# Shaping a minibinder against the copper chaperone PCu(A)C

The target is the copper chaperone PCu(A)C from Alphaproteobacteria.

Target sequence: MNKVQLAAGLLGFSALTLSGCGESAPTEEVAPEAVPGLSVTDGRMVLAAVEGNPAAVYFNLAYDGDRGLALNRVAVEGAEDATFHQYGEMDFQVEMMEMSPSPLKKGTKLEFKPGSQHVMATGVSPDLKPGGTTEVTLIVSGGDKLSFPVEILAAGDAR

Starting binder: MLTQAAKALIKYVEENGLEDKIDEIDPPELPWISKKLSPEYFKGYTIEDLREELREVKKYFEQ

Computed backbone of the complex, before any changes:
Amino acid sequence: MNKVQLAAGLLGFSALTLSGCGESAPTEEVAPEAVPGLSVTDGRMVLAAVEGNPAAVYFNLAYDGDRGLALNRVAVEGAEDATFHQYGEMDFQVEMMEMSPSPLKKGTKLEFKPGSQHVMATGVSPDLKPGGTTEVTLIVSGGDKLSFPVEILAAGDAR
Amino acid sequence: MLTQAAKALIKYVEENGLEDKIDEIDPPELPWISKKLSPEYFKGYTIEDLREELREVKKYFEQ
Repeated sequence: MNKVQLAAGLLGFSALTLSGCGESAPTEEVAPEAVPGLSVTDGRMVLAAVEGNPAAVYFNLAYDGDRGLALNRVAVEGAEDATFHQYGEMDFQVEMMEMSPSPLKKGTKLEFKPGSQHVMATGVSPDLKPGGTTEVTLIVSGGDKLSFPVEILAAGDAR
Repeated sequence: MLTQAAKALIKYVEENGLEDKIDEIDPPELPWISKKLSPEYFKGYTIEDLREELREVKKYFEQ
């Protein structure tokens, strides 16, 4: 019985596992400097096949805030410029145009993915390498910002 | 017979040593390249048309 009592005490410490599960309701990841209701998941940057050519940034965005906003601009740490792009809506043309600001209203979900709307990053620093990370910042109407990390992927690894 | 678009892409592939890496040229890089090279050769192309040209380019190098 002493082992059981000691084990109960150790199980109390082993409640670190249960604490892990209990505290794994990790209280709402607080998006740093966030736009209330705006969240981003699955951020990744795919480098170009040729160094110096544009890279692509992809992510999923959800907005559940009460204010009507617009997704205006984007910045990528380690790139000289970044813009939102899509393929033509009316006639498929070679991608030529920056997107108009995307409306964000309660319940909006936007998917930035290969073959669809995306961020095009130009002037990409050679210091950005596969397996690393960098930071992407979204700027919404009113000037508020949301930053999130992205994994850097090699050319051909787009997902 | 190769199109002018395919010929321009072949030259680009050779100049950049991409003969074994044609499948690594994804959007948005691919349409960006087409605009930079000779936009008149790619006028009216969709992304799917560009992919088809890359397929012809790949076949060219697989002779």

Every structure and outcome here is a prediction from a modelled interface, not a measurement.

## The target's strands and flanking loops

The first step is P28→I + Y45→R. Binder P28, in helix 2, rests on target strand residues A56, H118 and M120, while loop residue Y45 pairs backbones with target V94. The variant scores far below the start, which remains the incumbent. No reliable bound arrangement emerges, so contacts cannot tell us which swap is responsible.

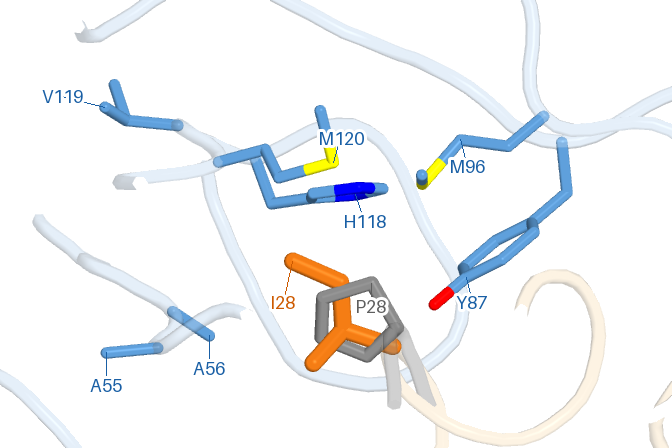
P28→I near target A56, H118 and M120, with the old side chain gray, the new one orange and target residues blue. In every panel, a dashed line is a polar contact in that particular model; the text counts only contacts that most of the models share.

Next comes E24→A + P31→G. Binder E24 lies in a loop against target A155 and G156, and P31 in helix 2 touches target V94. This pair scores far above the incumbent and replaces it. A24 makes a backbone hydrogen bond to target G156, while G31 only grazes target M96. Binder D26 gains a hydrogen bond to target Y58, and P27 meets target G115. The segment probably settles closer, though either swap could be the cause.

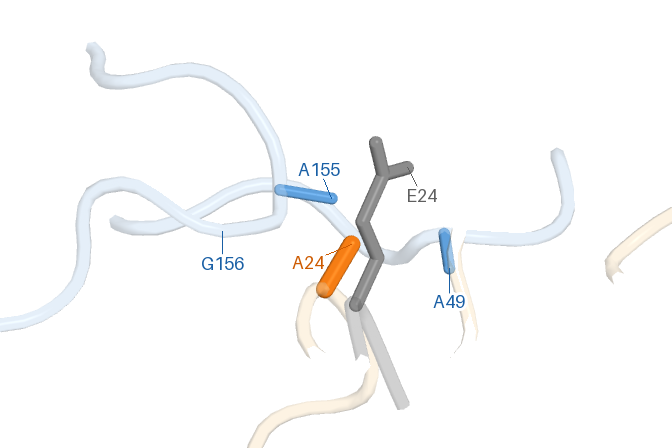
E24→A beside target A49, A155 and G156.

L18→M + P27→A alters a loop leucine on target V50 and a helix 2 proline that touches target G115 and hydrogen-bonds through its backbone to target Y87. It scores below the incumbent. M18 still meets V50, but A27 loses the bond and the G115 contact, making it the likelier culprit.

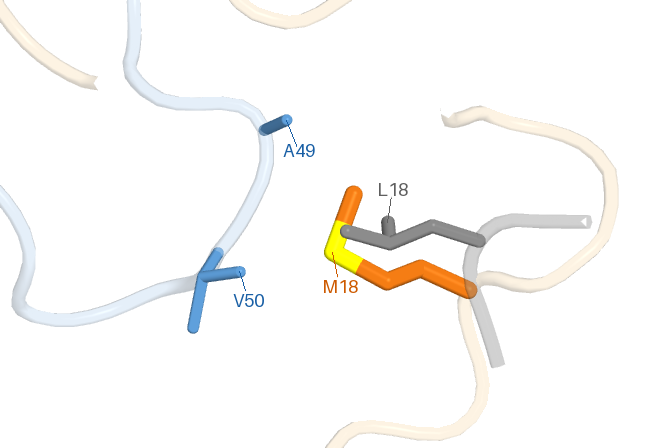
L18→M beside target A49 and V50.

## The target loop from A48 to N53

E29→F replaces a helix 2 glutamate that lies against target A48, A49 and N53, hydrogen-bonding to N53 and the backbone of target A49 and V50. The result scores far below the incumbent, with no convincing placement on the target. A phenyl ring cannot accept hydrogen bonds as a carboxylate does, and it may also be too bulky.

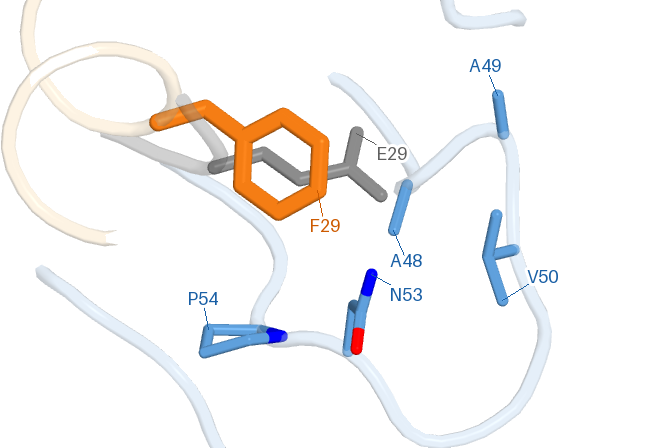
E29→F at target A48, A49, V50 and N53.

E29→S puts a small polar group into that same network. It too scores far below the incumbent, and its binding mode is uncertain. Bulk alone cannot explain both results, so the loop probably needs glutamate's reach and carboxylate.

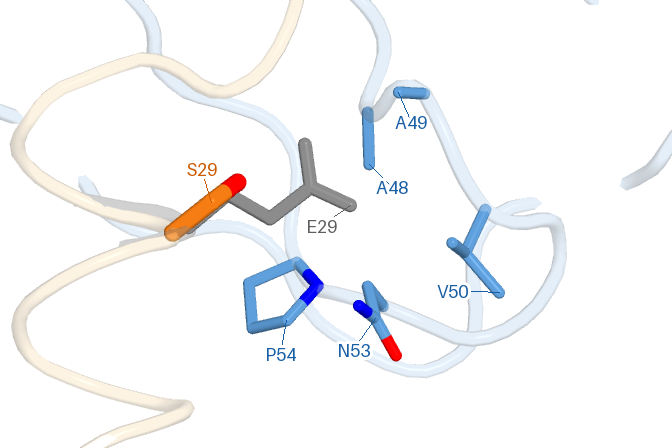
E29→S at target A48, A49, V50 and N53.

## Around target Y87, F92 and G156

In K21→F + P27→F, the binder's loop lysine starts out just brushing target A49, and the proline contacts target Y87 and G115. Together they score far below the incumbent. F21 finds no lasting partner, F27 keeps the Y87 bond but leaves G115, and binder Y12 comes off target V50. Neither ring appears to add packing that would offset these losses.

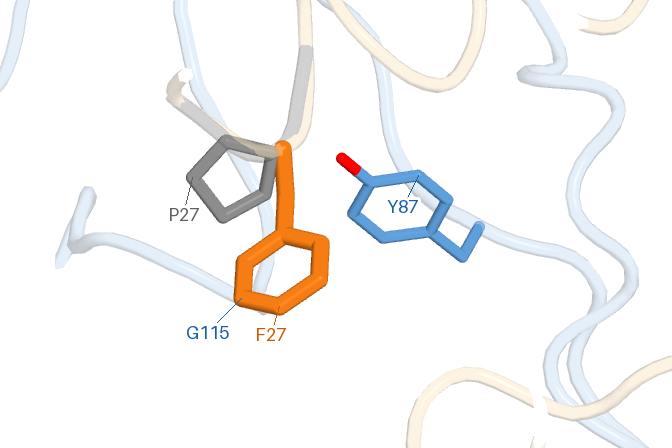
P27→F beside target Y87 and G115.

Y45→V + I47→F changes the loop residue paired with target V94 and a helix 3 residue resting on target Y87. This step scores below the incumbent. Yet V45 keeps its bond and packs against V94, and F47 retains Y87 while adding packing and a backbone bond with target F92. The contacts do not explain the drop.

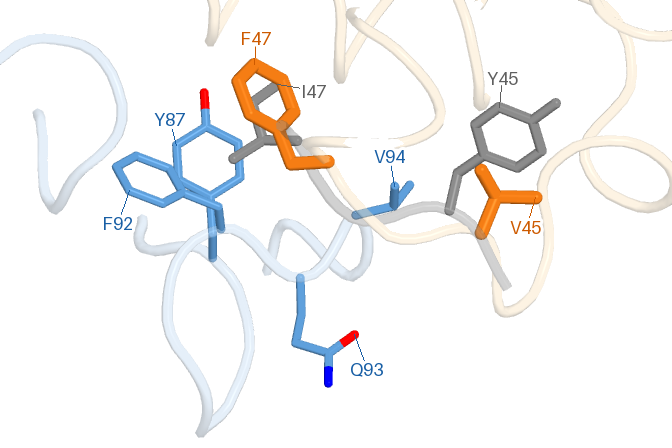
Y45→V + I47→F among target Y87, F92, Q93 and V94.

P27→L changes only the proline at target Y87 and G115. It scores about level with the incumbent and is not kept. Leucine lies against Y87, perhaps compensating for the lost backbone bond and G115 contact. Proline itself therefore seems dispensable here.

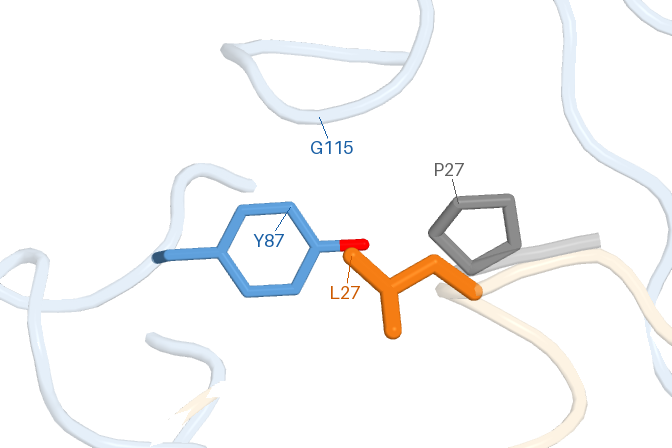
P27→L beside target Y87 and G115.

A24→F + K43→V involves two binder loops: A24 touches target A155 and bonds to G156, while K43 leans on target F92. The pair scores far below the incumbent. F24 covers A155 and G156 without the backbone bond, and V43 scarcely reaches target F92 and Q93. Those losses may outweigh a new contact between binder D26 and target R159.

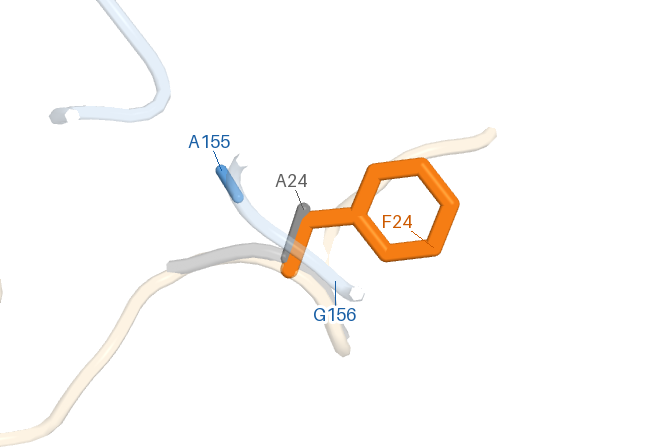
A24→F beside target A155 and G156.

## The target's A56 patch and neighbouring loop

P28→V replaces the proline now sitting on target A56 and H118. It scores above the incumbent and is carried forward. Valine keeps both contacts, reaches target M120 and hydrogen-bonds through its backbone to target Y87. Binder P27 picks up target P114, although Y12 leaves target V50. Unlike proline, valine has a backbone NH to donate, which together with its compact hydrophobic side chain plausibly explains the gain.

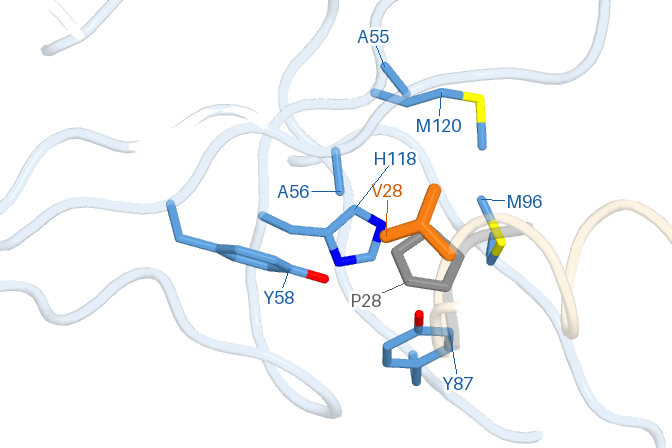
P28→V among target A56, Y87, H118 and M120.

E29→P returns to the glutamate bonded to target A49, V50 and N53. Proline scores far below the incumbent and yields no dependable complex. As with phenylalanine and serine, the missing carboxylate is the simplest explanation.

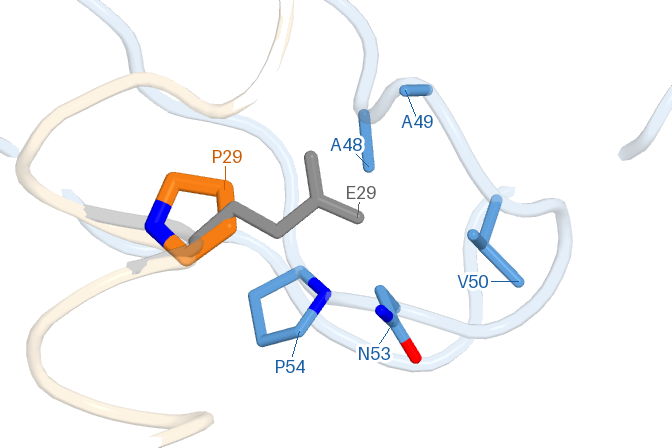
E29→P at target A48, A49, V50 and N53.

V28→L + G44→E alters the valine on target A56, H118 and M120, and a loop glycine skimming target F92 and Q93. The combination scores below the incumbent. L28 adds target P54, E44 packs and pairs backbones with F92, and binder W32 reaches target M96. The added contacts do not account for the result; a poorer leucine fit or lost glycine flexibility might.

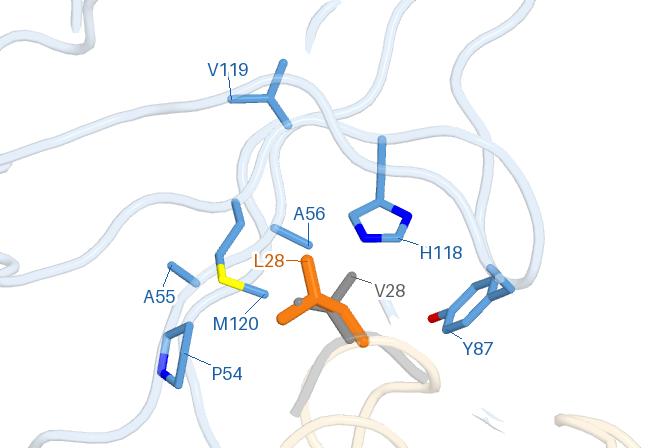
V28→L among target P54, A56, H118 and M120.

## Target V50, N53 and Y87

L18→A + R51→Q shortens the loop leucine on target V50 and neutralizes a helix 3 arginine that grazes target P114 and G115. Scoring above the incumbent, it takes over. A18 now only brushes V50, and Q51 has no persistent contact. Elsewhere, binder K21, V28 and W32 gain packing on target A49, Y58 and M120 respectively, while binder D26 leaves target V46. Trimming the edges may let the centre seat better, but neither swap can take sole credit.

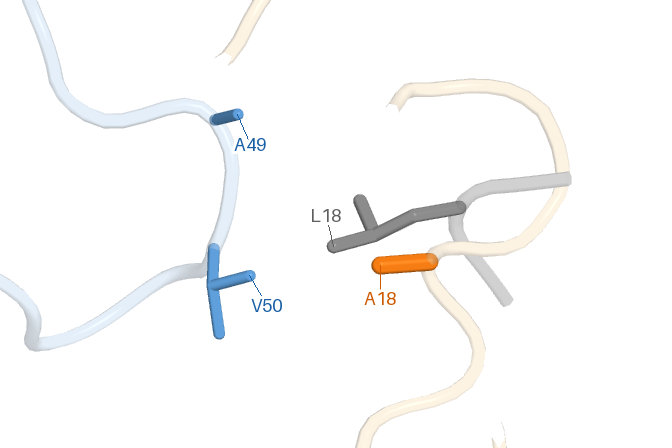
L18→A beside target A49 and V50.

I33→Y + I47→M changes a helix 2 residue in slight contact with target N53 and the isoleucine on target Y87. This scores far below the incumbent. Y33 has no stable target partner, M47 stays on Y87, and binder W32 gains target M96. Such modest shifts leave the large drop unexplained.

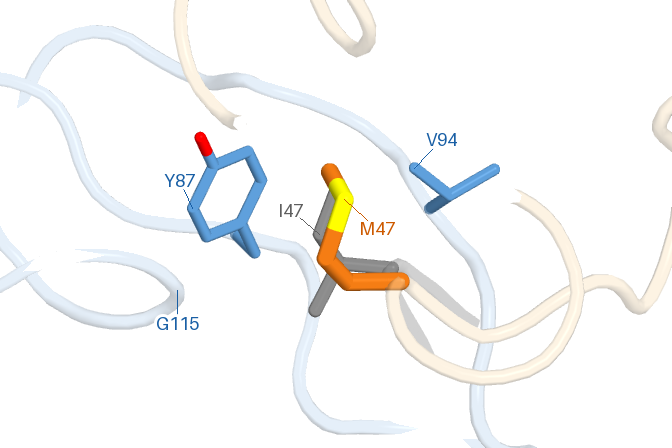
I47→M near target Y87, V94 and G115.

## Target Y58 and G156

A24→Q + V28→I enlarges both the alanine at target A155 and G156 and the valine among target A56, Y58, M96, H118 and M120. The design scores far below the incumbent. Q24 preserves the G156 bond, whereas I28 loses M96 and the backbone bond to target Y87. I suspect position 28 has little spare room, although isoleucine and leucine appear there only alongside other swaps.

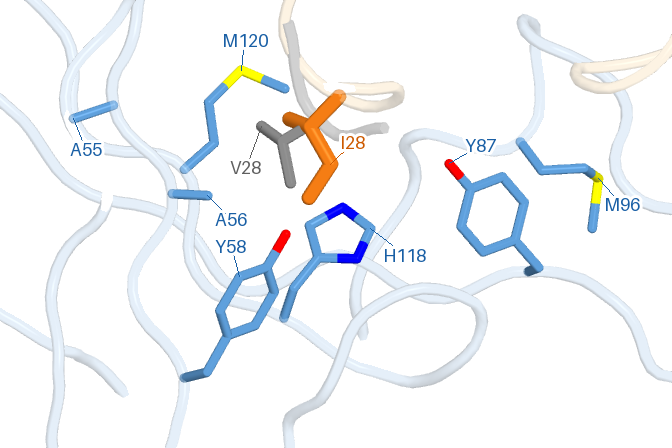
V28→I among target A56, Y58, Y87, M96, H118 and M120.

A24→S + D26→N changes that alanine and the loop aspartate that packs against and hydrogen-bonds to target Y58. It scores below the incumbent. S24 keeps alanine's contacts, but N26 loses the bond and only skims target V46, A56 and Y58. The neutral amide is probably a poorer partner for the tyrosine hydroxyl.

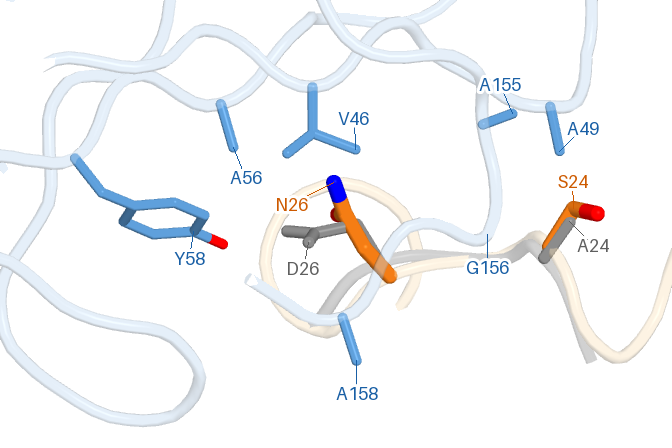
A24→S + D26→N near target V46, Y58, A155 and G156.

## The margins at target A49 and V94

I25→M swaps a binder loop residue that hardly reaches target A49. Methionine scores below the incumbent. It grazes target A49 and V50, and binder D26 and K43 gain target V46 and F92, but binder V28 and W32 lose target Y58 and M120. Isoleucine may help indirectly by positioning helix 2.

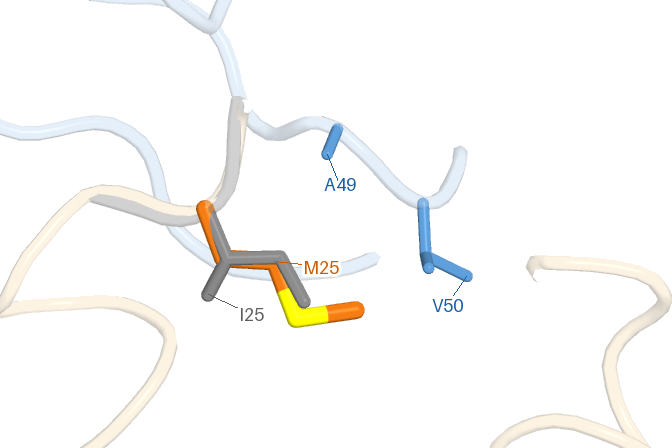
I25→M beside target A49 and V50.

F42→Y adds a hydroxyl to a binder loop residue at the fringe of target V94. It scores roughly even with the incumbent, which stays. Y42 makes no sustained target contact, and binder W32 loses target M120, suggesting that this contact alone is not decisive.

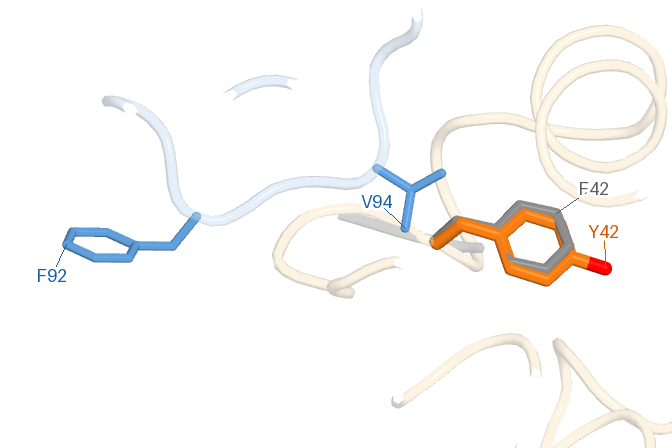
F42→Y near target F92 and V94.

## The whole interface

The best design carries L18→A + E24→A + P28→V + P31→G + R51→Q. It scores far above the start, with a confidently predicted interface.

Final binder: MLTQAAKALIKYVEENGAEDKIDAIDPVELGWISKKLSPEYFKGYTIEDLQEELREVKKYFEQ

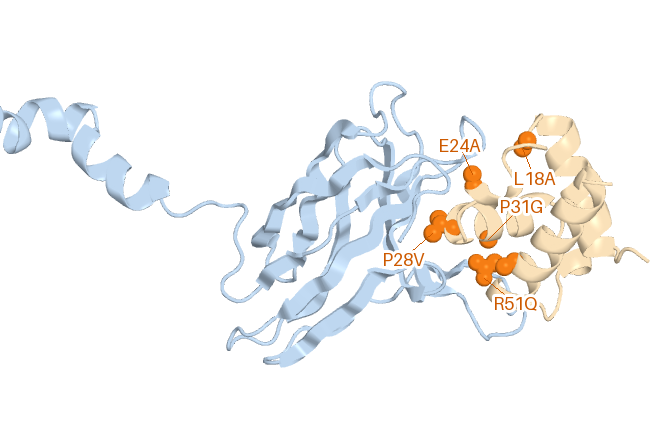
The final complex, with the target pale blue, the binder pale orange and side chains that differ from the start as orange spheres.

The predictions favor an interface centred on binder positions 24 to 29. Glutamate at 29 is the clearest preference, bonding to target A49, V50 and N53. Position 28 suits a compact valine that packs against the target's strands and bonds through its backbone to target Y87. Paired swaps suggest a small alanine at 24, with its backbone bonded to target G156, and aspartate at 26 for target Y58. Position 27 accepts proline or leucine, and 25 prefers isoleucine to methionine.

Around this centre, binder Y12 bonds to target N53, N16 touches target V50, and W32 covers target N53, P54 and M120. Binder Y45 pairs backbones with target V94, while the aliphatic I47 and L50 rest on target Y87 and V94.

The predictions disfavor replacing E29 and, less certainly, enlarging V28, replacing I47 or putting aromatic rings at binder positions 21, 24 and 27. They generally favor preserving the central hydrogen bonds over adding bulk for extra contact.